Q: A phenylalanine sits on a target helix, with isoleucines and an asparagine on one side and acidic residues on the other. What protein is this, and what faces it?

A: It is a carrier domain-containing protein from Pirellulales, faced by a nanobody. All structures and binding changes here are computed predictions, not observations.

Q: I number each chain sequentially, without an antibody scheme.

Target: MDRDAILATMKANFTAAEAPGTIEEFANTKAVDLFQESIDVINFLFYLEDELGPKIDASQLGPAMANMTFGELADELNRVLAPQA

Starting nanobody: QVQLQESGGGLVQAGGSLRLSCAVSGIDASEEYMYWYRQAPGKQRELVAIISSDDETFYADSAKGRFTISRDNTKNTVYLQMDNLKPEDTAVYYCNARRDGRNYWGQGTQVTVSS

This is the structural model for those sequences.
């Protein structure tokens, strides 16, 4: 899966007012800085699951996002969602 | 063909309770993530509660300990039990489902909590 495609999907969840700037600036933004509370993080993960296809365990992954940027999260999702032979 | 219809709203005194219902047709609510949102006048719509397809539940901080989302699979219906209601809970409440990149919304039901 393409990292930039994952980031674009993530950014599309937000309005221009919520996530202004370039995709690079978005990638360097901490995920917790754009969410008001934990339920918004959970909702975001379910949105990604629906858009990207593979199941995401929001109950386990949501807390792990506390210290991740969107770029780090995209890298983690790309690693976890990559096909395994 | 997917339809969501909210009901159960009304006027209630602070400290009271209401139970909202979301009747679902066109999809199997037991296999979907189901959501309750609310929107107060002049405010952005905010997420209140989620129930996952595995019956895990998640709540906004403003709802924790007072609201309970649940599902009755025999009726294809999702509920929001609201206890210890506050004037700040006054809003139109919307049921939402997401499936295959599409959002389905009900018409909303008004909840008004008087002081």
């Amino acid at each position: 899966m393409d990292r930039d495609a994952i980031l674009a999907t993530m950014k599309a969840n937000f309005t221009a007012a919520e996530a202004p700037g370039t995709i690079e600036e978005f990638a360097n933004t901490k995920a917790v800085d754009l969410f008001q509370e934990s339920i918004d993080v959970i909702n975001f993960l379910f949105y990604l699951e629906d858009e990207l296809g593979p199941k995401i365990d929001a109950s386990q992954l949501g807390p792990a996002m506390a210290n991740m940027t969107f770029g780090e999260l995209a890298d983690e999702l790309n690693r976890v969602l990559a096909p395994q032979a | 063909q997917v339809q969501l219809q909210e009901s159960g709203g009304g006027l209630v005194q602070a400290g009271g309770s209401l139970r909202l219902s979301c009747a679902v047709s066109g999809i199997d609510a037991s296999e979907e993530y189901m959501y309750w949102y609310r929107q107060a006048p002049g405010k952005q719509r905010e997420l209140v509660a989620i129930i996952s397809s595995d019956d895990e539940t998640f709540y906004a901080d403003s709802a924790k300990g007072r609201f309970t989302i649940s599902r009755d699979n025999t009726k294809n219906t999702v509920y929001l039990q609201m206890d210890n209601l506050k004037p700040e809970d006054t809003a139109v409440y919307y049921c939402n489902a997401r499936r295959d990149g599409r959002n389905y919304w009900g018409q909303g039901t008004q909840v008004t909590v008087s002081s």

Where do they meet?

A: The binder's Leu47, Ile50 and Phe58 cover a patch formed by the target's Ile39, Ile42, Asn43 and Phe46, with polar contacts around it. Each candidate makes swaps in the best binder so far, called the parent.

Q: Take Tyr35Phe + Asp100Lys. In CDR1, Tyr35 grazes the target's Asn43 and Phe46; in CDR3, Asp100 grazes its Asp50. Does predicted affinity rise or fall?

A: It falls sharply, leaving no reliable pose. Lysine might seem suited to an acidic neighbor, but its effect cannot be separated from the loss of the tyrosine hydroxyl.

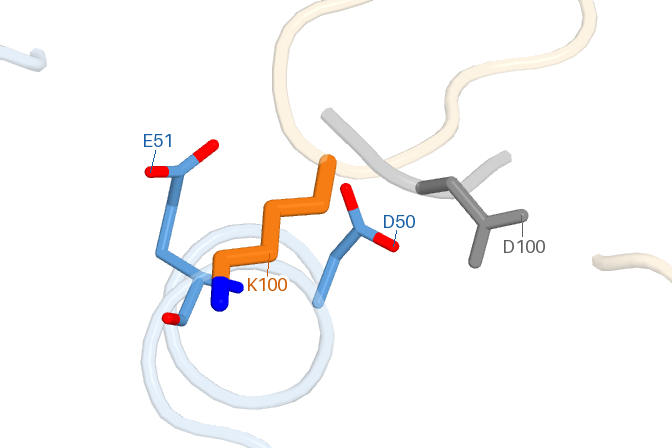
Asp100Lys overlaid on the parent's pose near target Asp50 and Glu51, with the old side chain gray, the new orange and the target's residues blue. Dashes in these pictures mark polar contacts in a single prediction; the discussion ignores those that don't recur across predictions.

Q: In Tyr33Asn + Asp100Tyr, the outgoing CDR1 tyrosine rests on the target's Phe46 and Glu49, hydrogen-bonding to the latter. Where does this land against the parent?

A: Above it in the predictions, so it becomes the parent. Asn33 only brushes Phe46 and Asp50, while Tyr100 lies against Glu49 and Asp50, with a backbone hydrogen bond to Asp50. Binder Ser52 gains contact with Phe46, though Tyr37, Asp54 and Gly101 lose polar links. Removing a negative charge beside acidic residues may help, but neither swap is isolated.

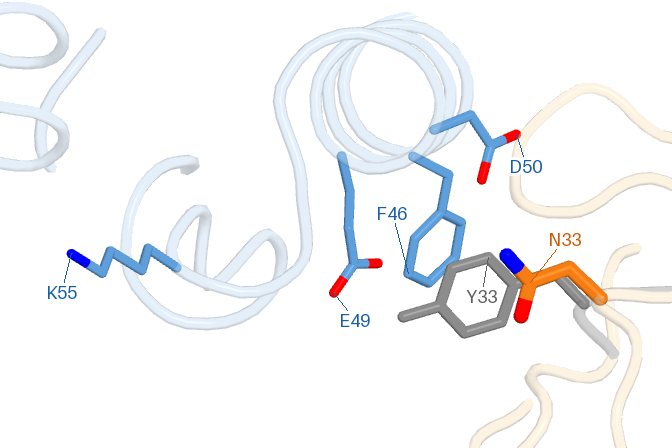
Tyr33Asn with target Phe46, Glu49, Asp50 and Lys55.

Q: Phe58Leu + Tyr100Glu replaces that new tyrosine and the CDR2 ring covering the target's Ile39, Ile42 and Phe46. Stronger binder, weaker, or no change?

A: Much weaker, by prediction, with no dependable pose. Leucine may cover the patch poorly, and glutamate would bring negative charge back beside Glu49 and Asp50.

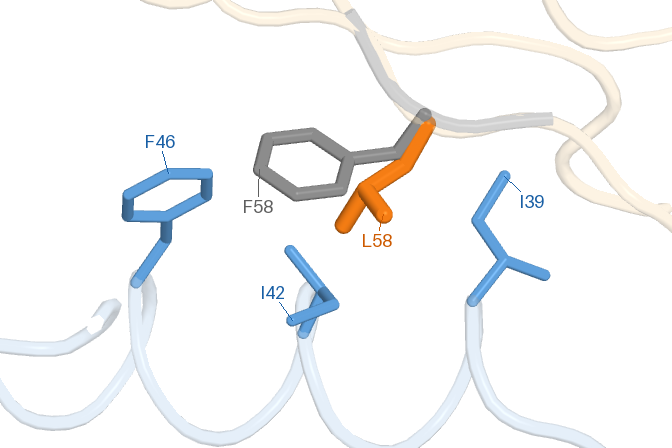
Phe58Leu superimposed on the parent's pose, with target Ile39, Ile42 and Phe46.

Q: Ile50Val + Ser52Ile changes CDR2, where Ile50 contacts the target's Ile39, Ile42, Asn43 and Phe46, and Ser52 meets Phe46. Is affinity gained or lost?

A: A large loss is predicted, and the pose is uncertain. Valine could leave a central gap, or isoleucine could crowd Phe46.

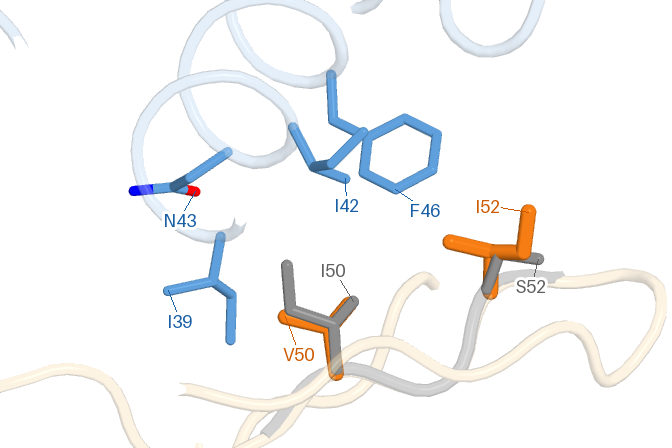
Ile50Val + Ser52Ile on the parent's pose, with target Ile39, Ile42, Asn43 and Phe46.

Q: Tyr35Phe + Arg98Pro alters the lightly touching Tyr35 and a CDR3 arginine hydrogen-bonded to the target's Asn43. Where does it rank?

A: Far below the parent, with no convincing predicted arrangement. Proline cannot supply that bond and may distort the loop, although Tyr35Phe could also contribute.

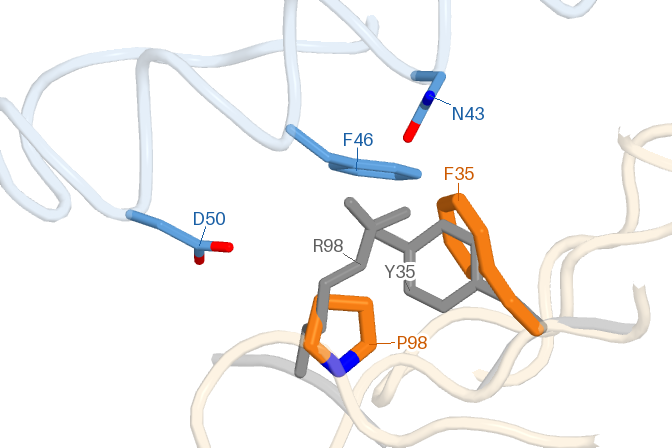
Arg98Pro + Tyr35Phe on the parent's pose, with target Asn43, Phe46 and Asp50.

Q: Phe58Leu + Arg99His removes the ring on the hydrophobic patch and a CDR3 arginine that skims the target's Asp50. Stronger, weaker or unchanged?

A: Predicted to be much weaker, without a settled pose. Both candidates carrying Leu58 fare badly, which casts suspicion on losing the ring without clearing His99.

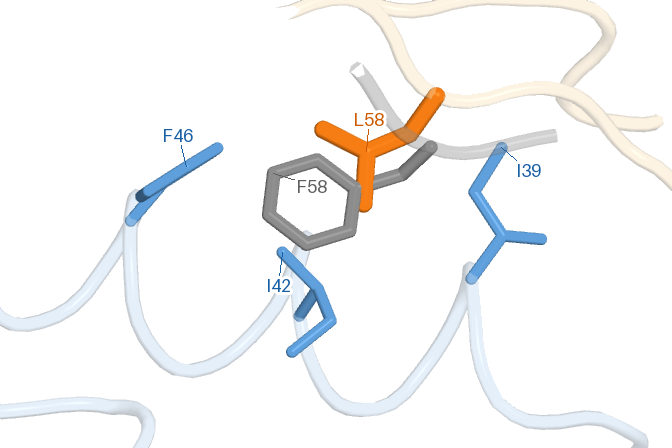
Phe58Leu with target Ile39, Ile42 and Phe46.

Q: Tyr35Asp + Arg98Asn replaces two binder residues beside the target's Asn43, one grazing it and one bonded to it. Does affinity go up or down?

A: Far down in the model, which finds no trustworthy pose. Asparagine may be too short to replace arginine, and the pair makes the binder more negative against an acidic target.

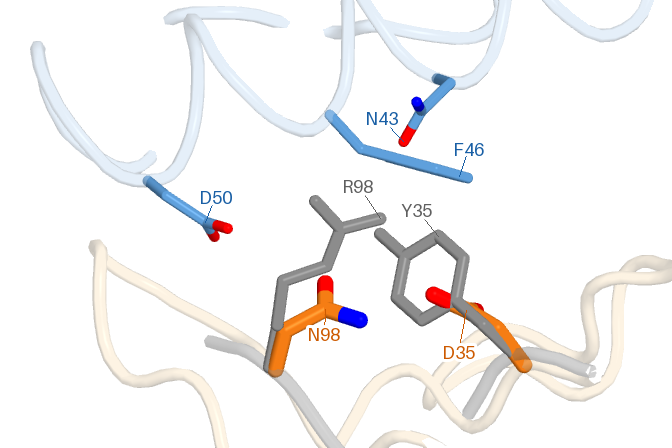
Arg98Asn + Tyr35Asp on the parent's pose, with target Asn43, Phe46 and Asp50.

Q: Tyr59Ile + Arg98Gln changes a CDR2 tyrosine in faint contact with the target's Ile39, plus the arginine bonded to Asn43. Above the parent or below?

A: It is predicted far below, with no clear placement. Glutamine can hydrogen-bond but lacks arginine's reach and charge; losing Tyr59 may matter too.

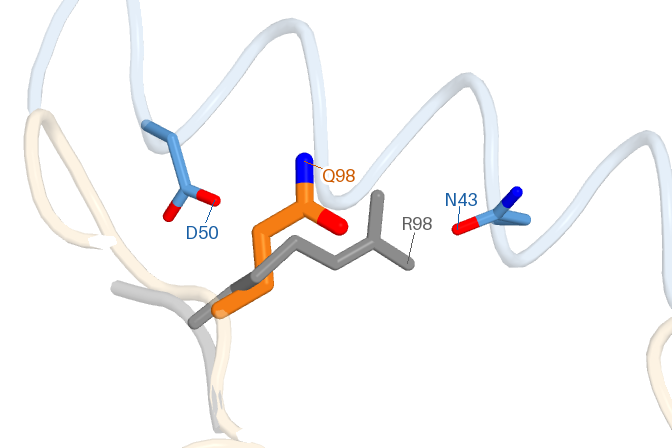
Arg98Gln on the parent's pose, with target Asn43 and Asp50.

Q: In CDR2, Thr57 has no lasting target contact, while Phe58 covers Ile39, Ile42 and Phe46. How would you sort Thr57Pro + Phe58Tyr?

A: As a stronger predicted binder, and the new parent. Tyr58 keeps a ring on Ile42 and Phe46, though not Ile39. Binder Asp54 regains its salt bridge to the target's Lys55, while Tyr100 stops packing against Asp50. Pro57 makes no steady contact but might stiffen the loop; the credit cannot be divided.

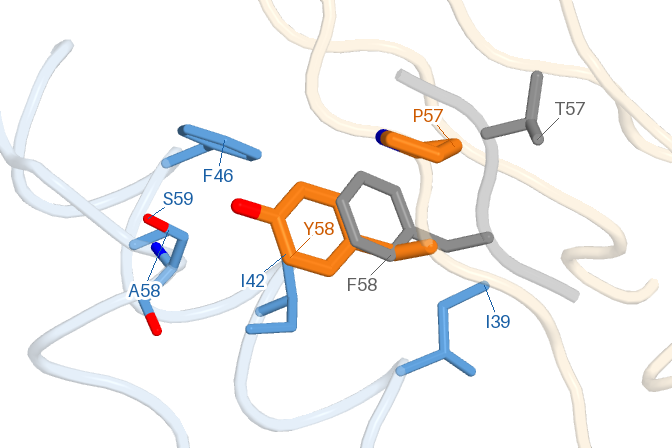
Phe58Tyr + Thr57Pro with target Ile39, Ile42, Phe46, Ala58 and Ser59.

Q: Ser53Trp + Arg98Glu replaces a CDR2 serine just touching the target's Lys55 and the arginine bonded to Asn43. Gain or loss?

A: A heavy predicted loss, with no credible pose. Reversing the charge near the target's acidic residues is a plausible cause, as is tryptophan's bulk.

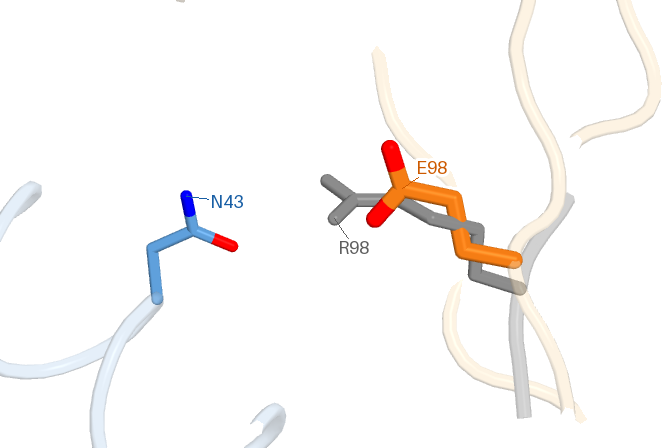
Arg98Glu on the parent's pose, with target Asn43.

Q: Where does Tyr59Asp + Arg98Lys land? The outgoing residues brush the target's Ile39 and bond to its Asn43, respectively.

A: Far beneath the parent in the predictions, again without a firm pose. Lysine keeps the charge, so arginine's broad hydrogen-bonding tip may be what matters. However, aspartate near hydrophobic Ile39 could also be responsible.

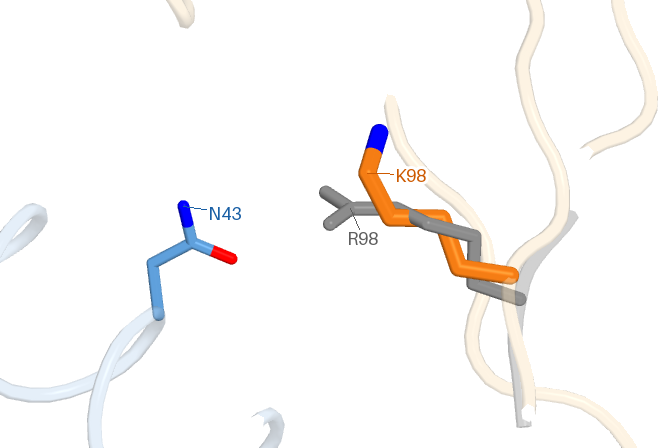
Arg98Lys on the parent's pose, with target Asn43.

Q: Glu56Ile + Arg102Val changes one residue in CDR2 and one in CDR3, neither in steady contact with the target. Stronger, weaker or the same?

A: Stronger, as computed, and it takes over as parent. Ile56 just reaches the target's Ser59, and Val102 has no lasting contact. These contacts do not explain the gain.

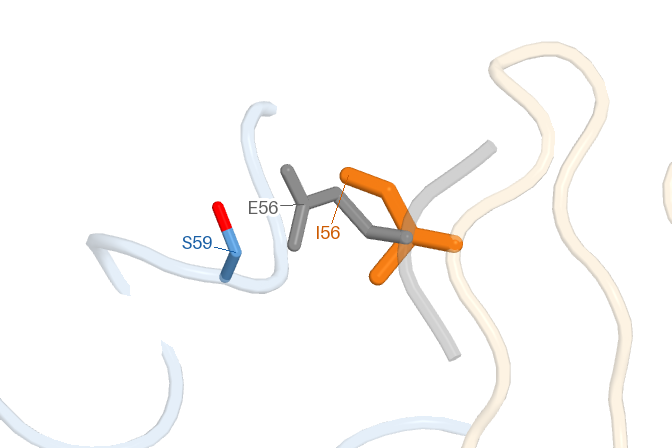
Glu56Ile with target Ser59.

Q: In this parent, Asn33 rests on the target's Phe46 and hydrogen-bonds to Glu49, and Tyr100's backbone bonds to Asp50. Does Asn33Leu + Tyr100Arg gain or lose affinity?

A: It loses a great deal of predicted affinity. Leu33 still meets Phe46 but cannot bond to Glu49, while Arg100 keeps the backbone bond. Binder Tyr35, Tyr58 and Arg98 gain contacts, but Ile50 leaves Ile42 and Ser53 loses a hydrogen bond to Lys55. The missing polar links and shifted central packing may outweigh the additions.

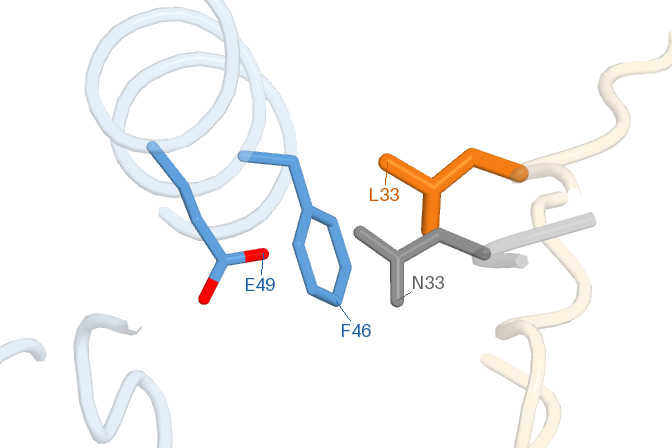
Asn33Leu with target Phe46 and Glu49.

Q: Glu32Tyr + Tyr100Gly changes a CDR1 residue with no steady target contact and the tyrosine whose backbone bonds to Asp50. Where does it fall?

A: Below the parent, by prediction. Tyr32 finds no stable partner, and Gly100 keeps the bond. Binder Gly101 loses its own bond to Asp50, though Tyr58 bonds to the backbone of target Ser59 and Ala60 meets Ile39. Glycine may leave CDR3 too flexible.

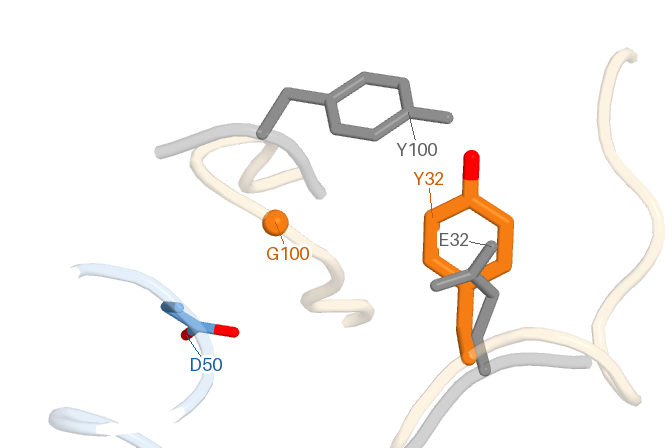
Tyr100Gly + Glu32Tyr near target Asp50, with the parent overlaid on the new pose.

Q: Tyr35Arg + Asp54Lys replaces the tyrosine grazing the target's Asn43 and Phe46, and the aspartate paired with its Lys55. Which bin?

A: Weaker predicted binder. Arg35 packs against Asn43 and hydrogen-bonds to it, while Arg98 loses that bond and leans on Asp50. Lys54 holds no contact. The arginines may compete, and the salt bridge gives way to like charges.

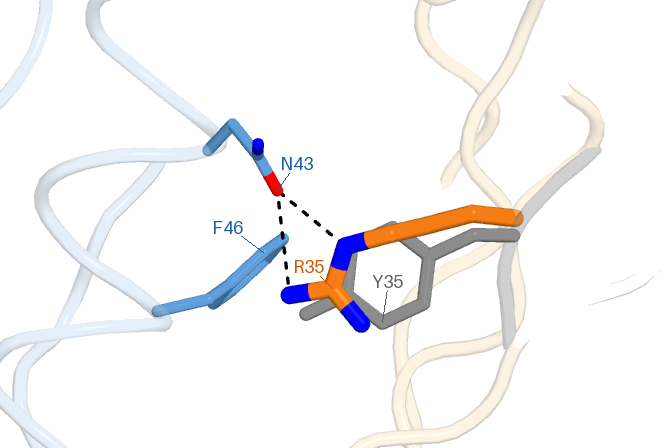
Tyr35Arg with target Asn43 and Phe46.

Q: Tyr35Arg + Tyr58Asn changes that same grazing tyrosine and the ring on the target's Ile42 and Phe46. More affinity or less?

A: Much less, in the model. Arg35 bonds to Asn43 and forms a salt bridge with Asp50, but Asn58 touches only Ile42. Arg98 trades its Asn43 bond for packing on Tyr47 and Asp50, and binder Tyr100 and Gly101 lose their backbone bonds. One new salt bridge apparently cannot offset these losses.

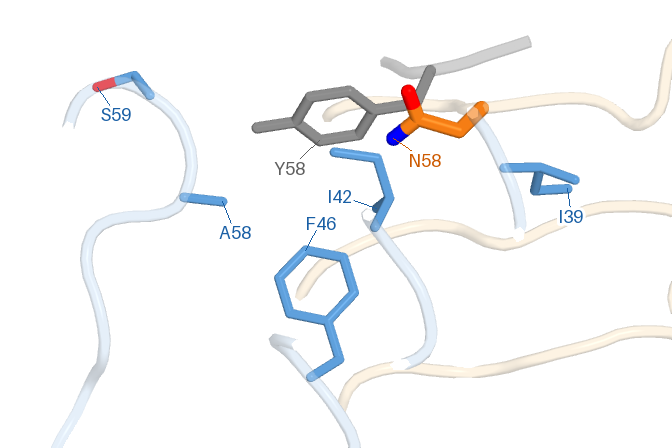
Tyr58Asn with target Ile39, Ile42, Phe46, Ala58 and Ser59.

Q: Which design is best overall?

A: The one carrying Tyr33Asn + Glu56Ile + Thr57Pro + Phe58Tyr + Asp100Tyr + Arg102Val. It is predicted to bind far better than the start, with moderate confidence in its interface.

Final nanobody: QVQLQESGGGLVQAGGSLRLSCAVSGIDASEENMYWYRQAPGKQRELVAIISSDDIPYYADSAKGRFTISRDNTKNTVYLQMDNLKPEDTAVYYCNARRYGVNYWGQGTQVTVSS

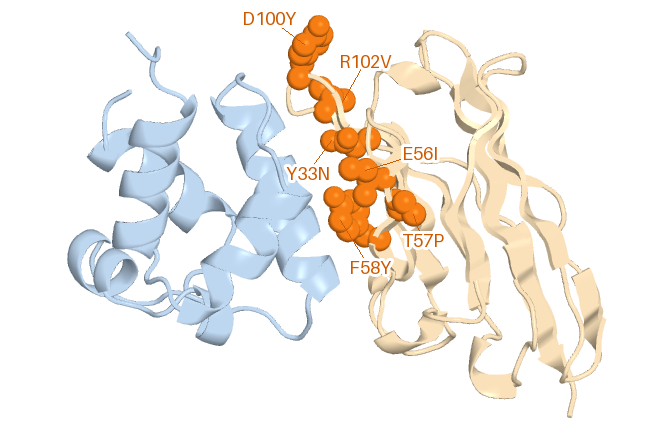
The final complex, with the target pale blue, the binder pale orange and side chains that differ from the start as orange spheres.

Q: What does this target want from a binder?

A: The predictions favor hydrophobic cover over its Ile39, Ile42 and Phe46, supplied by binder Leu47, Ile50 and an aromatic ring at 58, with a small Ser52 alongside. Around that core they favor polar partners: Asn33 for the target's Glu49, Ser53 and Asp54 for Lys55, Arg98 for Asn43, and the backbones of Tyr100 and Gly101 for Asp50. Binder Asp61 also makes a backbone bond with Glu37, despite their like charges.

The predictions discourage replacing Tyr35 or Arg98, losing the ring at 58, reversing the charge at 54, and putting a charged residue or glycine at 100. Since every swap comes paired with another, these preferences remain inferences.